Designing a minibinder against a Rhodococcus PE domain-containing protein

The starting design is a 92-residue minibinder that lays its second and third helices along the helices of a PE domain-containing protein from Rhodococcus. Every structure and every verdict on binding here comes from prediction, and none from measurement.

The target, possibly a single domain of the full protein: MSSPEQSIQLDDDVAGAAAGELLGVATRVVEMKKRFVEAAEAFEADARLDGDVMPASKATVDFFKKAASEAGSNLVDSSDKLEQIGNAINGRIAEGQFEQAQTVSEVGAVDSGGTPR

The starting design: MSEIEKKLKELFEILEKKGLSSYEESFKELMGVVEALDEIEEDIKRIKKLKIPKEMKKAIKEFEKDLKKTKKKEDRMAELLQEVVEERMKKK

Predicted starting complex, target first:
């Protein structure tokens, strides 16, 4: 039996704080992607200065480049979902629709132990 | 600091002392990746302490799966860098 608090129970301050943190995560993921790319570029440059790309160095360059590409695809895609949720929460706060969900559940009065309804 | 971060810093210091700084930028940038991922993990920990909606919990759980995969790539990058440097030291 699921609790109403799990589905909808946020006031605007908590919801806004959570949305802000999600948007911040999305921003940090973009920056992290850039750092993966920079690490791959730095290693490729260092390997070339080290006297060309040796067989082991070529495999490492290839792995670094692939890791940067995959980090961009997988983690950025997941962070876009977090960003969409953060934007949706902010939109609901601005439109007042978040309070409608709270009113339907009336769990504001029972969030911490009021009546069962 | 993670064990990988400590190991990378120790290897970097050894390379500096021996004048084998060919991969200095690689170490610096990889440390930057490690730090960026650690910051993201701390952000997620903070969000999980908040009372958040079910949809947000589900999205965070999916993000954590991808974050774990990304951390494994980070660890492998550190291992490969170490292997390349060790091979370089043997051949010099």
């Amino acid at each position: 039996m699921s609790s109403p608090e799990q589905s909808i129970q946020l006031d605007d301050d908590v919801a806004g704080a959570a949305a802000g943190e999600l948007l911040g995560v999305a921003t940090r993921v973009v920056e992290m992607k850039k750092r993966f790319v920079e690490a791959a570029e730095a290693f490729e440059a260092d390997a070339r200065l080290d006297g060309d790309v040796m067989p082991a160095s070529k495999a490492t360059v290839d792995f670094f480049k692939k890791a940067a590409s995959e980090a961009g695809s997988n983690l950025v895609d997941s962070s876009d979902k977090l960003e969409q949720i953060g934007n949706a929460i902010n939109g609901r706060i601005a439109e007042g629709q978040f309070e409608q969900a709270q009113t339907v559940s009336e769990v504001g009065a029972v969030d911490s132990g009021g009546t069962p309804r | 600091m993670s064990e990988i971060e400590k190991k990378l810093k120790e290897l970097f210091e050894i390379l500096e002392k021996k004048g084998l700084s060919s991969y200095e930028e690689s170490f610096k940038e990889l440390m930057g990746v490690v730090e960026a991922l650690d910051e993201i993990e701390e952000d997620i920990k903070r969000i999980k302490k908040l009372k958040i909606p079910k949809e947000m919990k589900k999205a965070i759980k999916e993000f954590e799966k991808d974050l774990k995969k990304t951390k494994k790539k980070e660890d492998r990058m550190a291992e490969l860098l170490q292997e390349v440097v060790e091979e370089r030291m043997k051949k010099k």

The middle of the interface is nonpolar. Binder V33, L37 and I40, on helix 2, cover target V29, M32 and F36. On helix 3, binder F63 sits among valines, leucines and serines, while binder M77 meets a group of phenylalanines. Salt bridges tie the edges to target E21, R28, D50, E70 and K81. Each variant is made from, and compared with, the best design so far, called the template.

1. E29D shortens an acidic side chain on binder helix 2, and the variant is expected to be a weaker binder. The glutamate lies against target E38, A39 and A42, despite sharing a negative charge with E38. Aspartate, one methylene shorter, reaches only A39. The lost packing probably costs more than the relief from repulsion is worth, although a few helix 3 contacts also shift. The starting design remains the template.

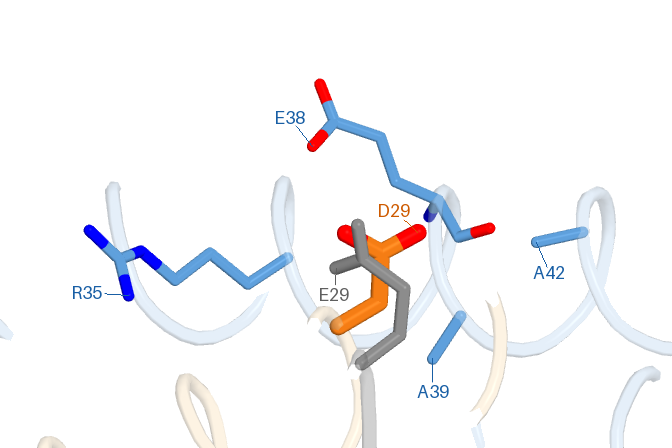
Binder E29D near target R35, E38, A39 and A42, with the old side chain in gray, the new one in orange and target residues in blue. Here and below, any dashes link polar atoms that lie close in one sampled model; the text goes by what most predictions agree on, which may be fewer bonds.

2. With E25P, near the start of helix 2, the design comes out level in the prediction. Binder E25 only grazes target A42 and D46, and the proline rests against D46. Proline often disrupts a helix but is better tolerated in the first turn, which may explain why it does no evident harm here. The replacement is not kept.

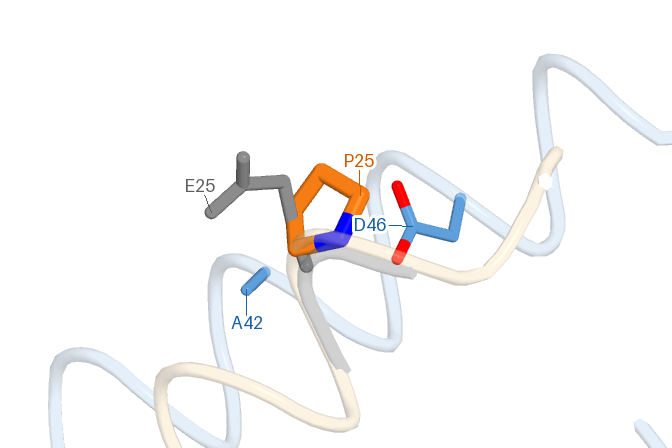
Binder E25P beside target A42 and D46.

3. Pairing E25I with I47T, at opposite ends of helix 2, gives a variant that comes out behind in the prediction. Binder I25 settles against target A42. At the other end, binder I47 touches target E21 and L22, whereas the smaller, more polar threonine retains only E21. Losing the nonpolar contact with L22 is a plausible cause, but neither replacement is tested alone. Both are dropped.

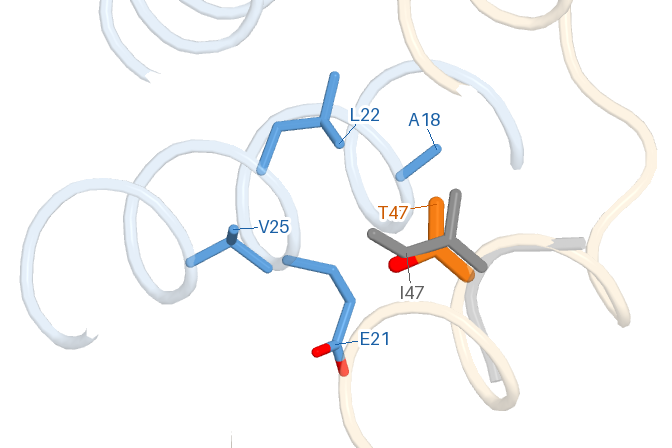
Binder I47T with target A18, E21, L22 and V25.

4. The replacement M77N, on helix 3, is expected to make a much weaker binder. In the template, the flexible methionine fits among target F36, F63, F64 and A67. The variant cannot be placed reliably on the target, so its contacts are unknown. A short, polar amide is likely a poor match for this aromatic patch, where it would give up water and find few hydrogen-bond partners. Methionine stays.

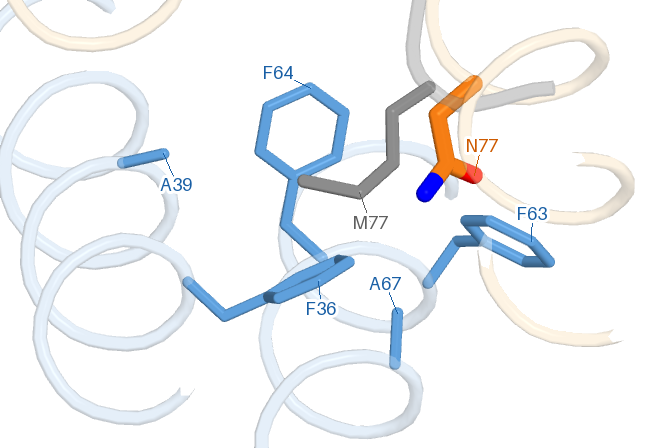
Binder M77N, laid onto the template's pose, with target F36, A39, F63, F64 and A67.

5. Tyrosines enter both contacting helices through I47Y and R88Y, and the variant comes out far behind in the prediction. The template uses I47 to cover target E21 and L22, and R88 to form a salt bridge with target D50. No dependable arrangement of the new complex emerges. A bulky ring may fit badly at binder position 47, and tyrosine cannot supply arginine's charge, but the two effects cannot be separated. Neither replacement is retained.

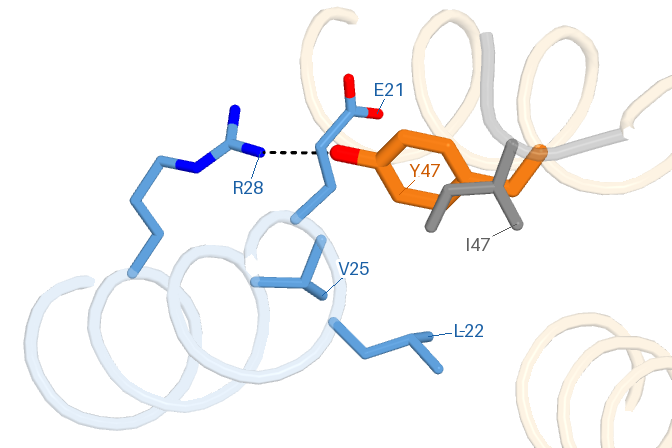
Binder I47Y with target E21, L22, V25 and R28.

6. D66N exchanges an acid for an amide on helix 3, and the result is expected to be a stronger binder. Both side chains touch target N74 and L75 and form a hydrogen bond to S78, though asparagine no longer packs against that serine. Some contacts elsewhere disappear, including the hydrogen bond from binder Y23 to target D50, so the contacts alone do not explain the gain. One possibility is that a neutral group is easier to bury beside these uncharged residues. N66 joins the template.

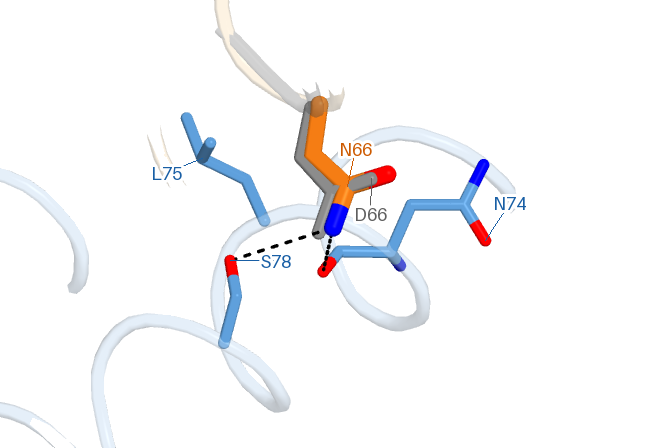
Binder D66N alongside target N74, L75 and S78.

7. A variant carrying E74V, further along helix 3, comes out ahead in the prediction. The glutamate has no consistent partner on the target, while valine meets the ring of target F36. Binder T70 gives up its own contact with that ring, and binder Y23 recovers its hydrogen bond to target D50. The likely benefit is that a nonpolar group replaces an idle charge beside the aromatic patch. The template now holds N66 and V74.

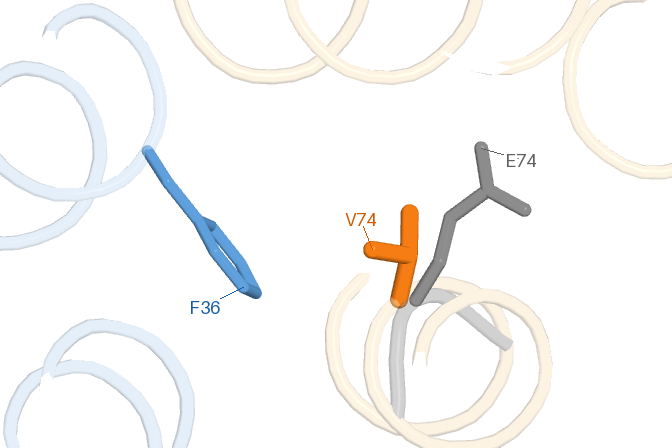
Binder E74V and target F36.

8. E29Y puts an aromatic ring on helix 2 and is expected to give a far weaker binder. In the current template, binder E29 forms a salt bridge with target R35 as well as lying against E38, A39 and A42. Tyrosine preserves the packing and removes the repulsion from target E38, but loses the bridge. Leaving target R35 without that acidic partner may be the cost, perhaps compounded by the ring's bulk. The template is unchanged.

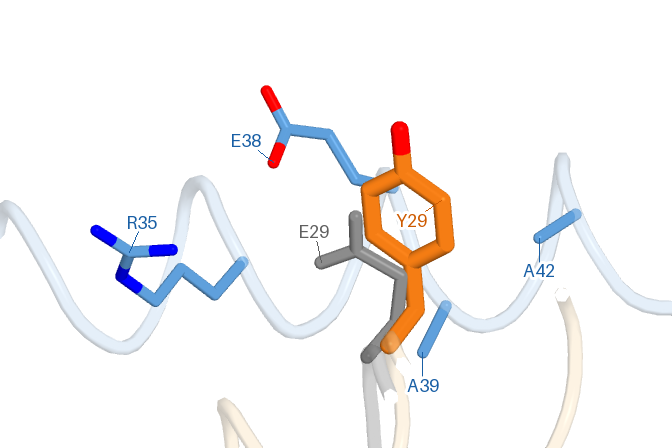
Binder E29Y near target R35, E38, A39 and A42.

9. Reversing a charge on helix 2 with E39K leaves predicted binding about the same. Binder E39 forms a salt bridge with target R28, and lysine instead lies against that arginine, positive beside positive. The contacts would suggest a penalty. Perhaps water screens the charges, or binder D43, which also pairs with target R28, is partner enough. The template keeps its glutamate.

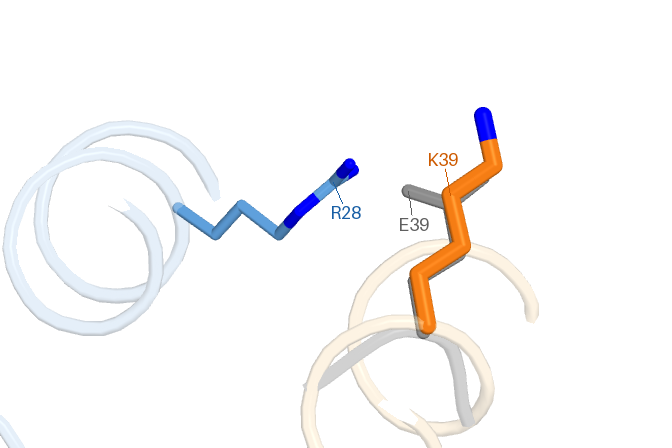
Binder E39K next to target R28.

10. One helical turn along, D43H comes out neither ahead nor behind in the prediction. The aspartate touches target V25 and bridges to R28, but sits close to the like charge of E21. Histidine gives up the bridge, forms a hydrogen bond to target E21 and rests on G24 and V25. This looks like an even trade, and it is not carried forward.

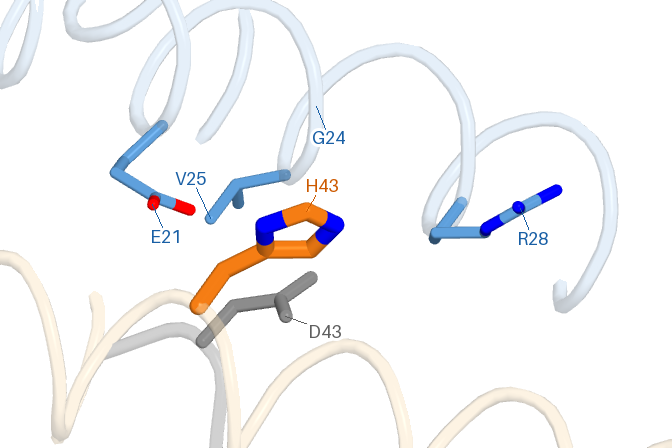
Binder D43H with target E21, G24, V25 and R28.

11. E25R, a charge reversal at the start of helix 2, is expected to bind about as well as the template. Arginine touches target A42, just as the glutamate now does, and finds no charged partner. Together with the proline variant, this suggests that the side chain at binder position 25 matters little. The template stays as it is.

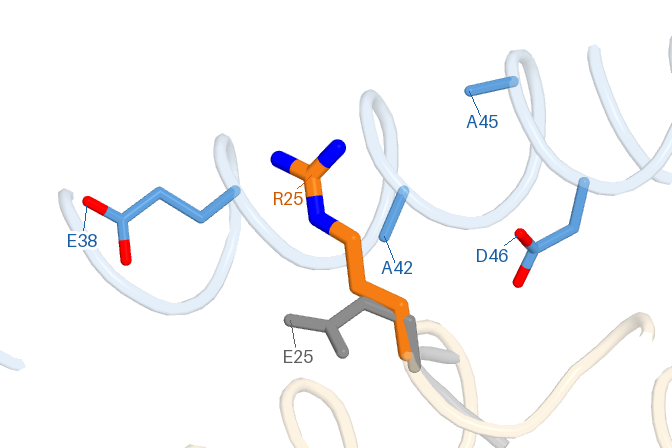
Binder E25R near target E38, A42, A45 and D46.

12. When L30A on helix 2 is combined with A59V on helix 3, the design comes out far behind in the prediction. Binder position 30 only brushes target A39 with either side chain. Binder A59 makes slight contact with target L82 and I85, while valine presses against both and against K81. Elsewhere, binder M56 loses target A18 and binder M77 loses target F63. Valine may wedge the helices apart, or removing leucine may loosen the binder's own packing, and this pair cannot tell us which. Both are set aside.

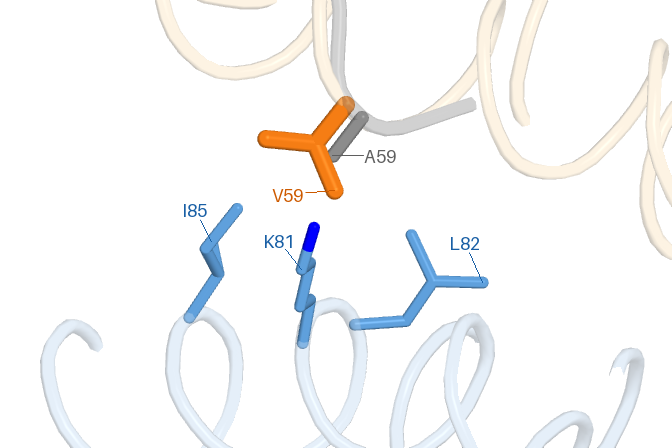
Binder A59V facing target K81, L82 and I85.

13. The helix 2 replacements E29L and A36D together are expected to yield a stronger binder. Leucine gives up the glutamate's salt bridge to target R35 and its contact with A42, but lies along R35, E38 and A39 with no charge to repel E38. Binder D36 keeps the alanine's contact with target M32 and forms its own bridge to R35. Nearby, binder S26 moves its hydrogen bonding from target D46 to the backbone of A39. The pair seems to satisfy the arginine from a new position, something E29Y does not offer, though neither replacement can be credited alone. Both enter the template.

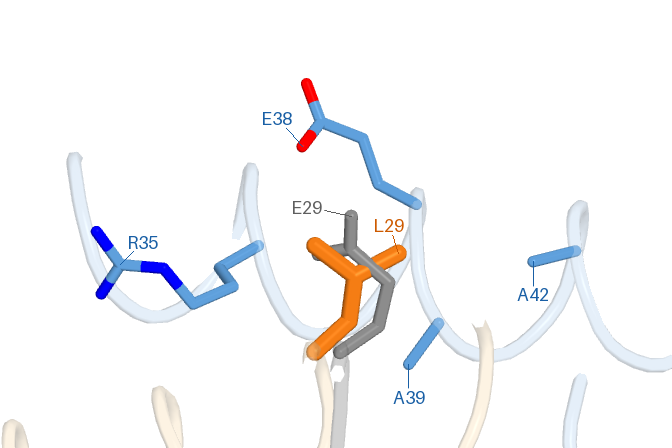
Binder E29L with target R35, E38, A39 and A42.

14. V33Q on helix 2 and K73Y on helix 3 produce a variant that comes out far behind in the prediction. Glutamine retains the valine's contacts with target M32, R35 and F36 and adds hydrogen bonds to the backbone of the first two. Where the lysine touches only target A67, tyrosine also reaches target F63 and A71 and forms a hydrogen bond to E70. These added contacts do not account for the decline. Burying an amide in the nonpolar middle could be costly, as could accommodating the ring. Neither is kept.

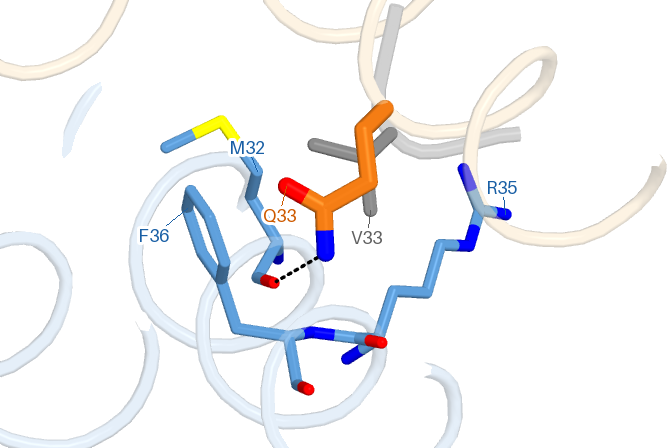
Binder V33Q beside target M32, R35 and F36.

15. With F63T in helix 3, the design is expected to be a much weaker binder. The binder's phenylalanine spans target V25, V29, L75, S78, S79 and L82, of which threonine reaches only S78 and L82. Binder N66, L67 and T70 all lose touch with target L75 as well. The ring appears to fill a hollow between target helices and to seat the neighboring stretch of the binder. Phenylalanine stays.

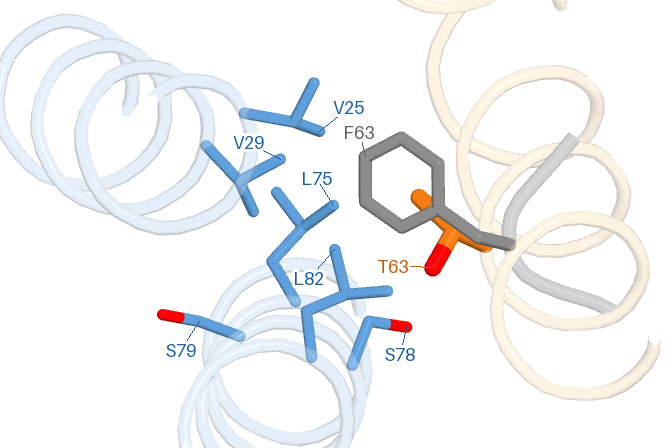
Binder F63T among target V25, V29, L75, S78, S79 and L82.

16. L50M, in the loop between helices 2 and 3, comes out about even in the prediction. Leucine and methionine both rest on target A17 and A18. This small alanine surface seems to accept either nonpolar side chain, and the template retains leucine.

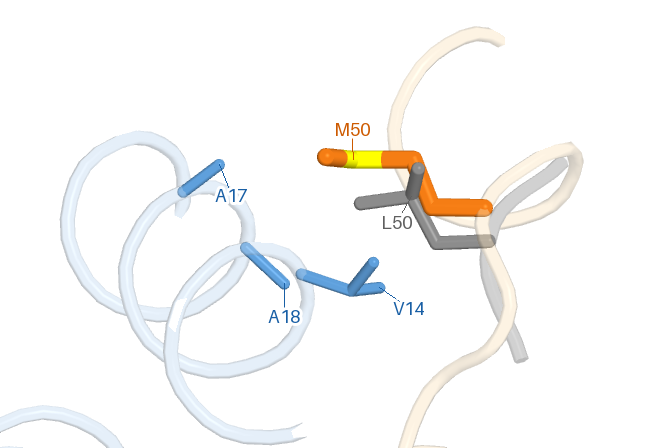
Binder L50M near target V14, A17 and A18.

The best design is variant 13, which carries E29L, A36D, D66N and E74V. It comes out far ahead of the starting design in the prediction, and its interface is modelled with confidence.

Its sequence: MSEIEKKLKELFEILEKKGLSSYEESFKLLMGVVEDLDEIEEDIKRIKKLKIPKEMKKAIKEFEKNLKKTKKKVDRMAELLQEVVEERMKKK

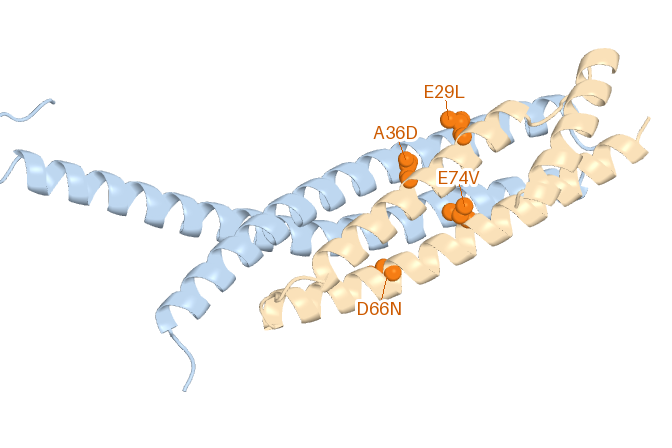
The whole final complex, with the target in pale blue, the binder in pale orange and the side chains from E29L, A36D, D66N and E74V as orange spheres.

Against this target, the predictions favor a well-filled nonpolar center. They call for a large hydrophobic side chain at binder position 63, where phenylalanine spans target V25, V29, L75 and L82, and another at position 77, where methionine meets the target's phenylalanines. Small polar residues at either site are strongly disfavored. Valine at binder position 74 extends this surface onto target F36, and a neutral amide is preferred to an acid at position 66, beside target S78. Keeping binder L30, V33, I47, A59, K73 and R88 also looks prudent, though that evidence comes only from paired replacements.

At the edge, the predictions favor an acidic partner for target R35, best supplied here by binder D36 together with L29. Aspartate or tyrosine alone at binder position 29 is best avoided. Binder positions 25, 39, 43 and 50 tolerate the single replacements tried, so not every salt bridge is essential. Nor do added contacts guarantee a gain in predicted binding, since variants with bulkier side chains can touch more target residues and still fall far behind.